Engineer: The target is a YolD-like protein from Bacilli, possibly a single domain of it: MRIRDRGKLKFMPAHFMPEHRALLRELARDALRQPKPLLDEYEILEMENRICYAMEYTYQVKITKWDDGFSYEEKGHVHFLDPIRKEVRMVTGDGSAIAIKFADIIAVEVVE

The starting binder is a nanobody, numbered sequentially along its chain rather than by an antibody scheme: EVQLVESGGGLVQPGGSLTLSCAASGFIFSFSSMAWYRQAPGKKRELVAGIDIGGGTHYDDSVKGRFTISRDNAKNSVYLQMNSLRAEDTAVYYCARESFLSEPRNAIVWGQGTLVTVSS

Predicted complex (target, then binder):
Amino acid sequence: MRIRDRGKLKFMPAHFMPEHRALLRELARDALRQPKPLLDEYEILEMENRICYAMEYTYQVKITKWDDGFSYEEKGHVHFLDPIRKEVRMVTGDGSAIAIKFADIIAVEVVE
Amino acid sequence: EVQLVESGGGLVQPGGSLTLSCAASGFIFSFSSMAWYRQAPGKKRELVAGIDIGGGTHYDDSVKGRFTISRDNAKNSVYLQMNSLRAEDTAVYYCARESFLSEPRNAIVWGQGTLVTVSS
């Protein structure tokens, strides 16, 4: 994609226009975006079992969440499953409280 | 192997009471959402009551105030106390384990069912 269709922008190299460099980085990130993984019923059940197991025995979990074409990992202790908001609530190692939507969870690993 | 086994169904007069039990095995029961459904002849299976992992309960409007769902995590069991029974409560009652990660949220394991008949 080109953004050089206006006068002054045609004459300016990218390092003299920070907005241009930020746009190029955003476009490069979009090109790496992937479709969300499809999970079957068995995979979903296994993730549920791992969350529940970790809660019972107070183990940490590593949850992989999907966000708009990319995956991210969160590690911590799950303390609540909220069926109304449809989210897992957990405390990470630095003490932060976070929430992860049920629908965004694509992998769960119990941390030994 | 995940299994749900219902018991406690039978014939009862209008205004009477029954307690249904469901014994669960093969999963961590204390962190599972559980529910009772019922199916009358010629009708689709419908939710009666549910109990979530935190002990929160919800009821179909037709049974609220008459039925009480409860759980005993030490016995891996869920119960349905049915009071003030009416003829329209006649159905096969099913215990179910519900998925919390699935969208929409659905029952993923079913018991075989126990028949409740309410008649004079």

What does the site look like?

Analyst: It is mostly helical. In the binder's CDR3 loop, F100 and L101 lie against target E48, target F102 and their neighbours, and both make backbone hydrogen bonds to E48. Binder R97 and S99 also engage E48, while binder E103 pairs with target K86. CDR1 rests on target C52, M55 and E56, and CDR2 on target L81 and P83. These structures and every shift in binding are computed, with no measurement to confirm them.

Engineer: What comes of combining F to L at position 31, I to V at position 53, F to M at position 100 and L to Y at position 101?

Analyst: The combination is predicted to diminish binding, so the starting design stays. It alters all three loops, including the side chains that cover target C52, L81 and F102. The binder can no longer be placed reliably, and this design alone cannot assign the blame.

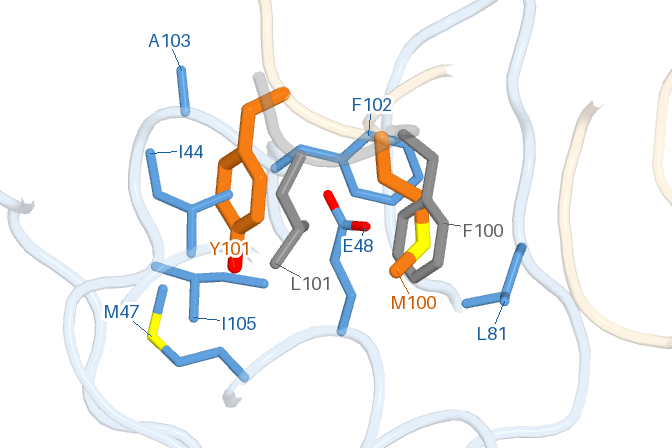
L to Y at position 101 and F to M at position 100 near target E48, L81 and F102, with old side chains gray, new ones orange and target residues blue. Only one of the repeated predictions is pictured each time, with dashes for its possible hydrogen bonds; the discussion ignores those that don't recur across predictions.

Engineer: And F to N at position 31?

Analyst: That is predicted to be harmless, but brings no gain and is not kept. In CDR1, F31 touches target C52, M55 and E56, whereas the smaller asparagine reaches only C52. The ring's extra packing seems to count for little.

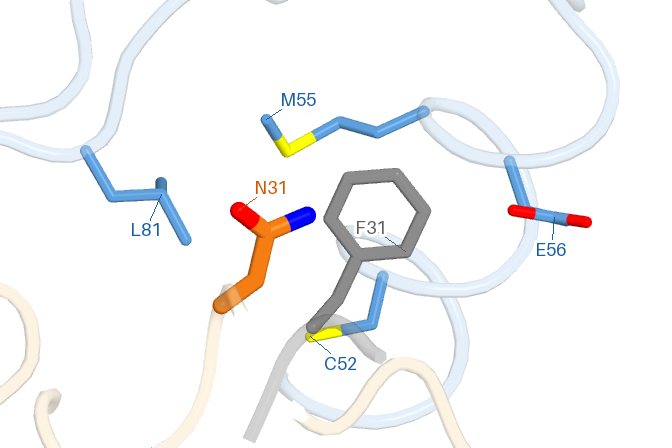
F to N at position 31, beside target C52, M55 and E56.

Engineer: How does L to Y at position 101 fare alone?

Analyst: It is inferior to the starting design by the score. L101 fits against target M47, E48 and F102, and with tyrosine there is no dependable model of the complex. A larger, rigid ring with a polar tip may fit this largely nonpolar spot poorly.

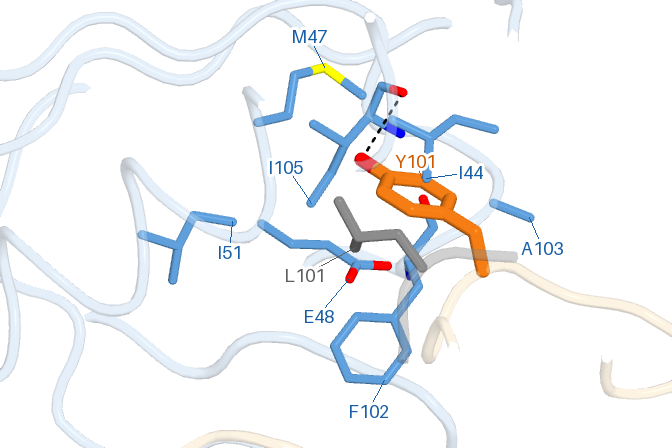
L to Y at position 101, among target M47, E48 and F102.

Engineer: What about I to N at position 53?

Analyst: It is predicted to boost binding, and this becomes the best design so far. The CDR2 isoleucine simply rests against target L81, while asparagine hydrogen bonds to that residue's backbone. L81 lies in a strand, and the amide probably satisfies an exposed backbone group that a hydrocarbon cannot.

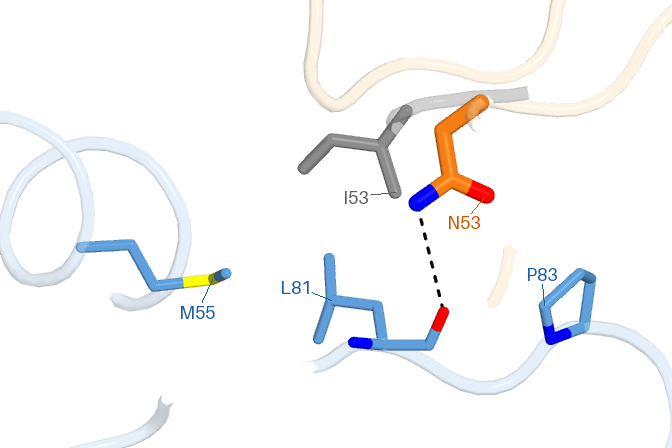
I to N at position 53, near target L81 and P83.

Engineer: With N53 in place, what does L to K at position 101 do?

Analyst: It brings a large predicted loss. In the best design so far, L101 is surrounded by target I44, M47, E48 and F102. The lysine version has no trustworthy placement, but burying a charge among those nonpolar side chains likely costs more than nearby E48 could repay.

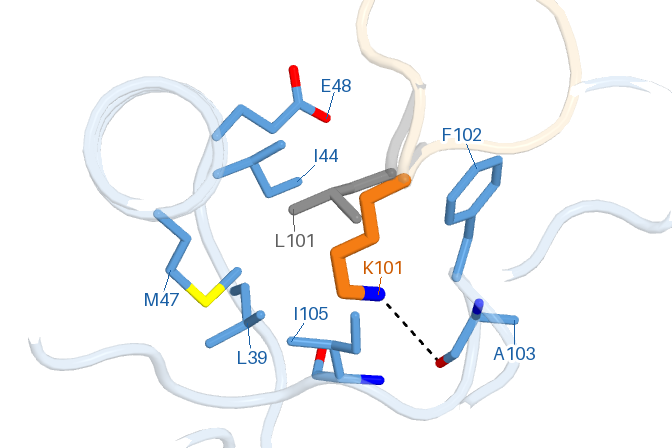
L to K at position 101, with target I44, M47, E48 and F102.

Engineer: And L to Y at position 101, now alongside N53?

Analyst: The calculation disfavors it again. Leucine's contacts with target I44, M47, E48 and F102 give way to an uncertain arrangement. The new hydrogen bond in CDR2 apparently does not make tyrosine acceptable here.

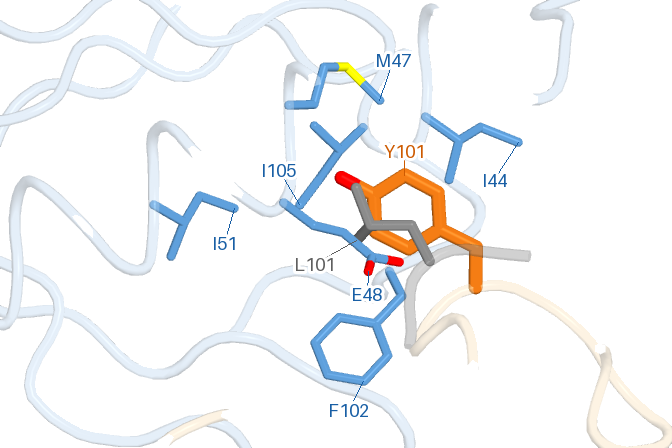
L to Y at position 101, near target I44, M47 and F102.

Engineer: Take I to H at position 28, F to E at position 100, S to V at position 102 and I to N at position 108 together.

Analyst: That design is predicted to be very harmful to binding. Beforehand, binder I28 meets target E56, binder S102 grazes target I44, and binder I108 lies on target L45. Binder F100 sits among target E48, I51, C52, L81 and F102. Glutamate there would put a negative charge in a greasy patch beside E48, a plausible cause, though four replacements and an unresolved complex leave that open.

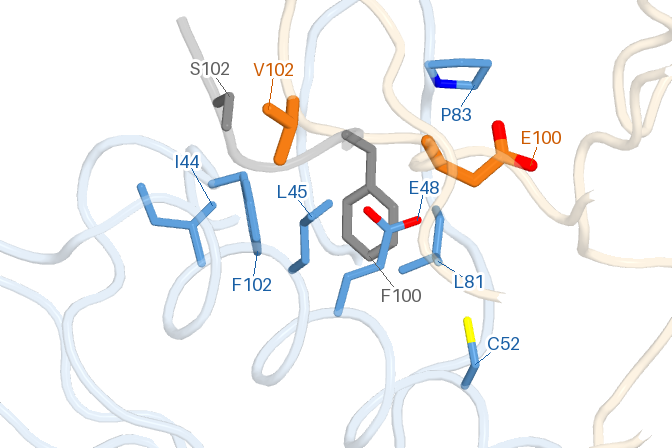
F to E at position 100 and S to V at position 102, with target I44, E48, L81 and F102.

Engineer: What happens with S to M at position 102?

Analyst: Predicted binding is about the same, so serine stays. This CDR3 serine only brushes target I44, whereas methionine lies against target E41 and I44. The added contact brings no evident benefit, perhaps because holding a flexible side chain still has its own cost.

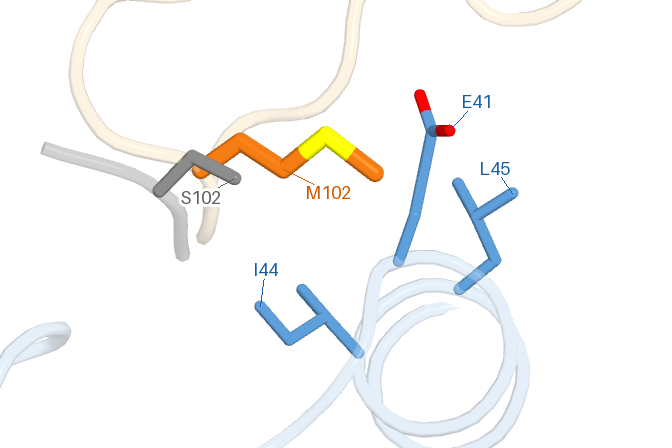
S to M at position 102, beside target E41 and I44.

Engineer: And F to S at position 100?

Analyst: This replacement is predicted to diminish binding. The phenyl ring spans target E48, I51, C52, L81 and F102, and with serine the binder's position becomes uncertain. A small polar side chain presumably leaves that hydrophobic surface uncovered, even though serine has the same backbone groups for bonding to E48.

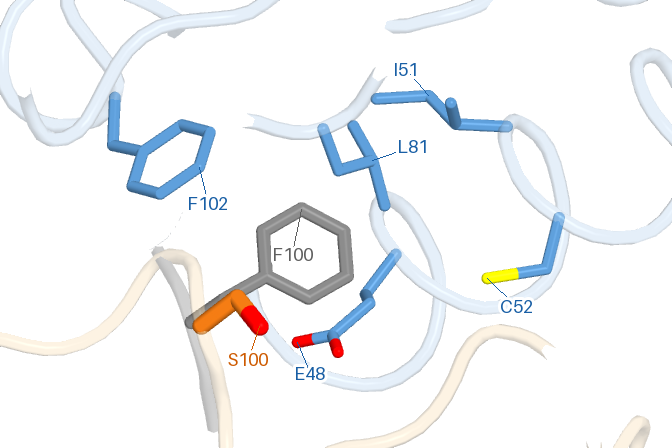
F to S at position 100, among target I51, C52, L81 and F102.

Engineer: How about E to W at position 103?

Analyst: By the score, it is inferior to the best design so far. E103 in CDR3 forms a salt bridge with target K86, which tryptophan hardly reaches. Opposite charge appears to be worth more than bulk at this spot.

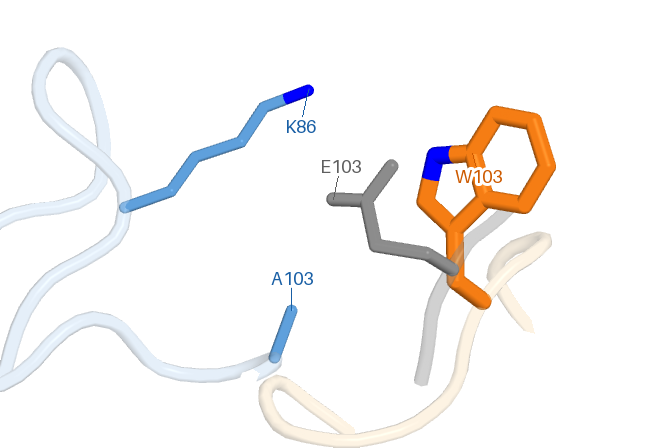
E to W at position 103, near target K86.

Engineer: What does S to Y at position 99 give?

Analyst: No clear predicted change, and it is not carried forward. Serine's hydrogen bond to target E48 is exchanged for packing against target L45 and E48. Elsewhere, binder I28, S30 and N53 gain contacts with target Y53, E56 and F80, respectively. Binder D52 leaves target P83, however, and binder R97 loses its salt bridge to E48, so gains and losses may cancel.

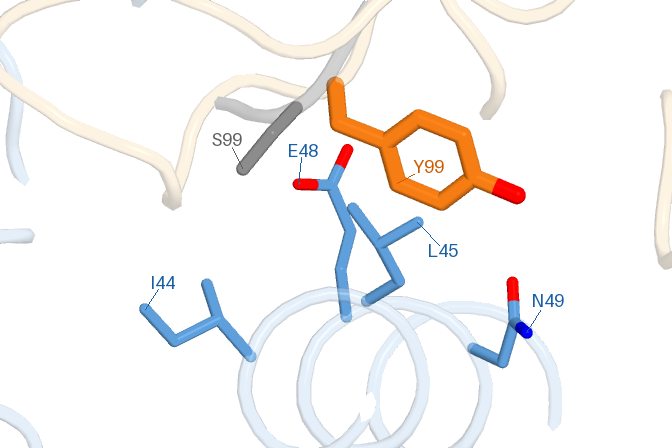
S to Y at position 99, beside target L45 and E48.

Engineer: Consider S to T at position 99, L to D at position 101, R to F at position 105 and I to V at position 108.

Analyst: The calculation strongly disfavors that set and yields no reliable bound structure. In the best design so far, S99 bonds to target E48, I108 touches target L45, and R105 has no stable partner. Replacing L101 with a charged residue beside target M47 and F102 is a likely problem, given the lysine result, but aspartate's effect is not isolated.

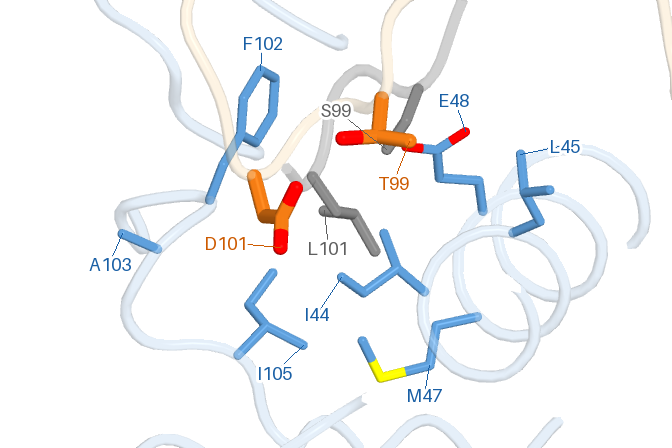
L to D at position 101 and S to T at position 99, with target L45, M47, E48 and F102.

Engineer: And N to R at position 106?

Analyst: A predicted gain, so R106 joins N53 in the best design so far. The CDR3 asparagine has no lasting contact with the target, while arginine lies along target E41 and forms a salt bridge with it. Its length and positive charge probably let it reach an acid that asparagine misses.

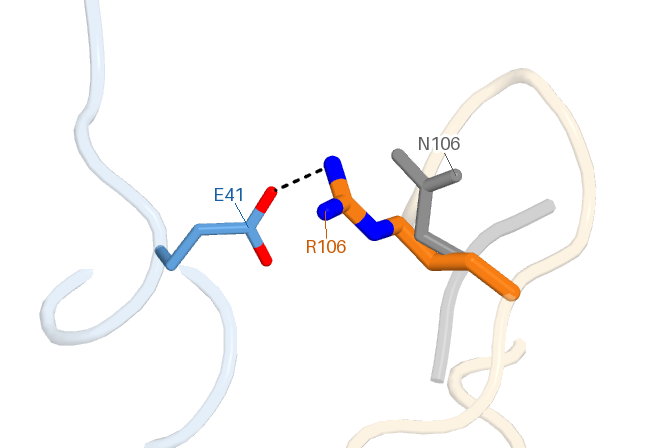
N to R at position 106, near target E41.

Engineer: What about G to L at position 54?

Analyst: That is predicted to be helpful and is carried forward. Glycine has no side chain and makes no consistent contact. Leucine extends from CDR2 onto target F80 and P83, whose nonpolar rings likely suit a hydrophobic partner.

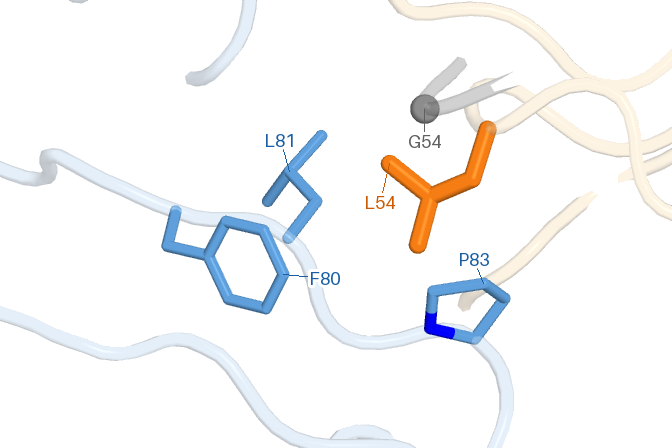
G to L at position 54, beside target F80 and P83.

Engineer: How does I to L at position 108 compare?

Analyst: It is superior by the score and enters the best design so far. Isoleucine touches only target L45, while leucine also reaches target E41 and I44, perhaps because it branches farther from the backbone. Contact with target I51 passes from binder F100 to L101. Binder R97 and S99 lose their salt bridge and hydrogen bond to target E48, which suggests those links are dispensable.

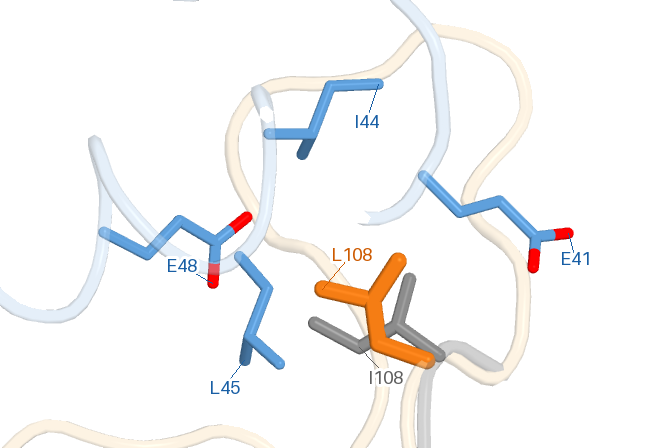
I to L at position 108, with target E41, I44 and L45.

Engineer: And F to Y at position 31?

Analyst: The prediction is essentially unchanged, so phenylalanine stays. Both rings rest on target C52, M55 and E56, and the added hydroxyl makes no new bond to the target in this design.

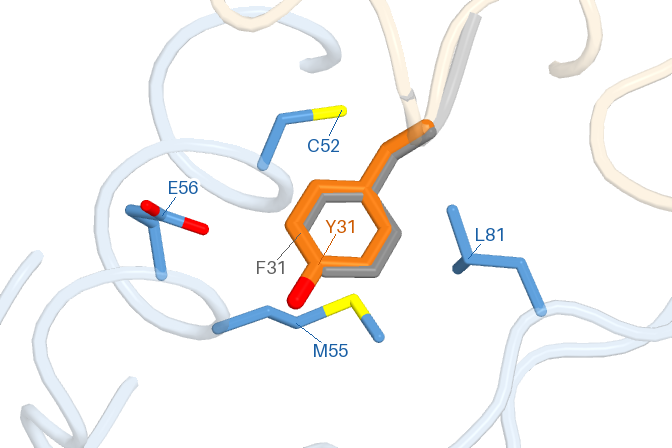
F to Y at position 31, near target C52, M55 and E56.

Engineer: What comes of S to R at position 30, F to Y at position 31, S to N at position 32 and S to F at position 33?

Analyst: Together they are favored by the calculation, and all four are kept. None of these CDR1 serines has a steady partner. Now R30 forms a salt bridge with target E56, and Y31 adds a hydrogen bond to E56 while keeping the ring's packing. N32 skims target E48 and C52, F33 covers target P83, and binder F100 regains target I51. Tyrosine alone is neutral, so the gain seems to need at least one of the other replacements, though none can be singled out.

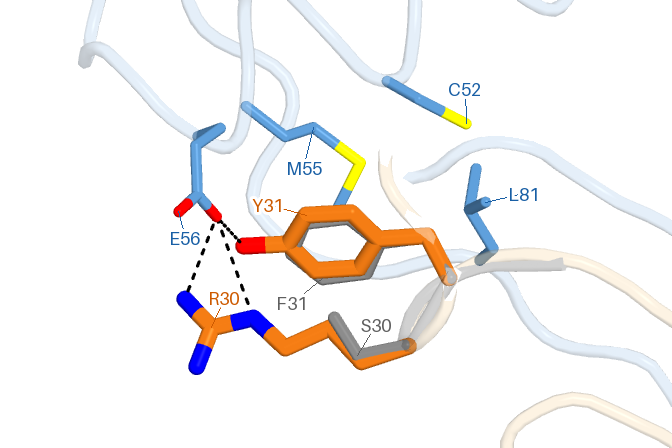
F to Y at position 31 and S to R at position 30, beside target C52, M55 and E56.

Engineer: Which design is best overall?

Analyst: That last one, which is far superior to the start by the score and has a confidently modelled interface. It carries R30, Y31, N32, F33, N53, L54, R106 and L108: EVQLVESGGGLVQPGGSLTLSCAASGFIFRYNFMAWYRQAPGKKRELVAGIDNLGGTHYDDSVKGRFTISRDNAKNSVYLQMNSLRAEDTAVYYCARESFLSEPRRALVWGQGTLVTVSS

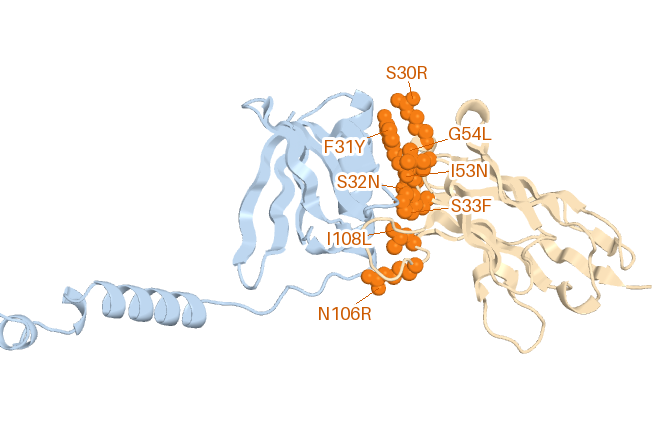
The whole final complex, with the target pale blue, the binder pale orange and side chains that differ from the start as orange spheres.

Engineer: So what does this target want from a binder?

Analyst: The predictions favor a hydrophobic centre, with binder F100 and L101 covering target M47, I51, C52, L81 and F102 while their backbone bonds to target E48. Around it, they favor leucine at position 108 against target I44 and L45, leucine at position 54 against target F80 and P83, and an amide at position 53 for the backbone of target L81.

They also favor glutamate at position 103 for target K86 and arginine at position 106 for target E41, although the final model shows that arginine packing without its salt bridge. In CDR1, R30, Y31, N32 and F33 are supported as a group, mainly facing target C52, M55, E56 and P83.

Extra bulk at binder positions 99 and 102 adds contacts without a predicted gain. The replacements to avoid, by these predictions, are a small polar residue at position 100, tyrosine or lysine at position 101, tryptophan at position 103, and probably an acid at either 100 or 101.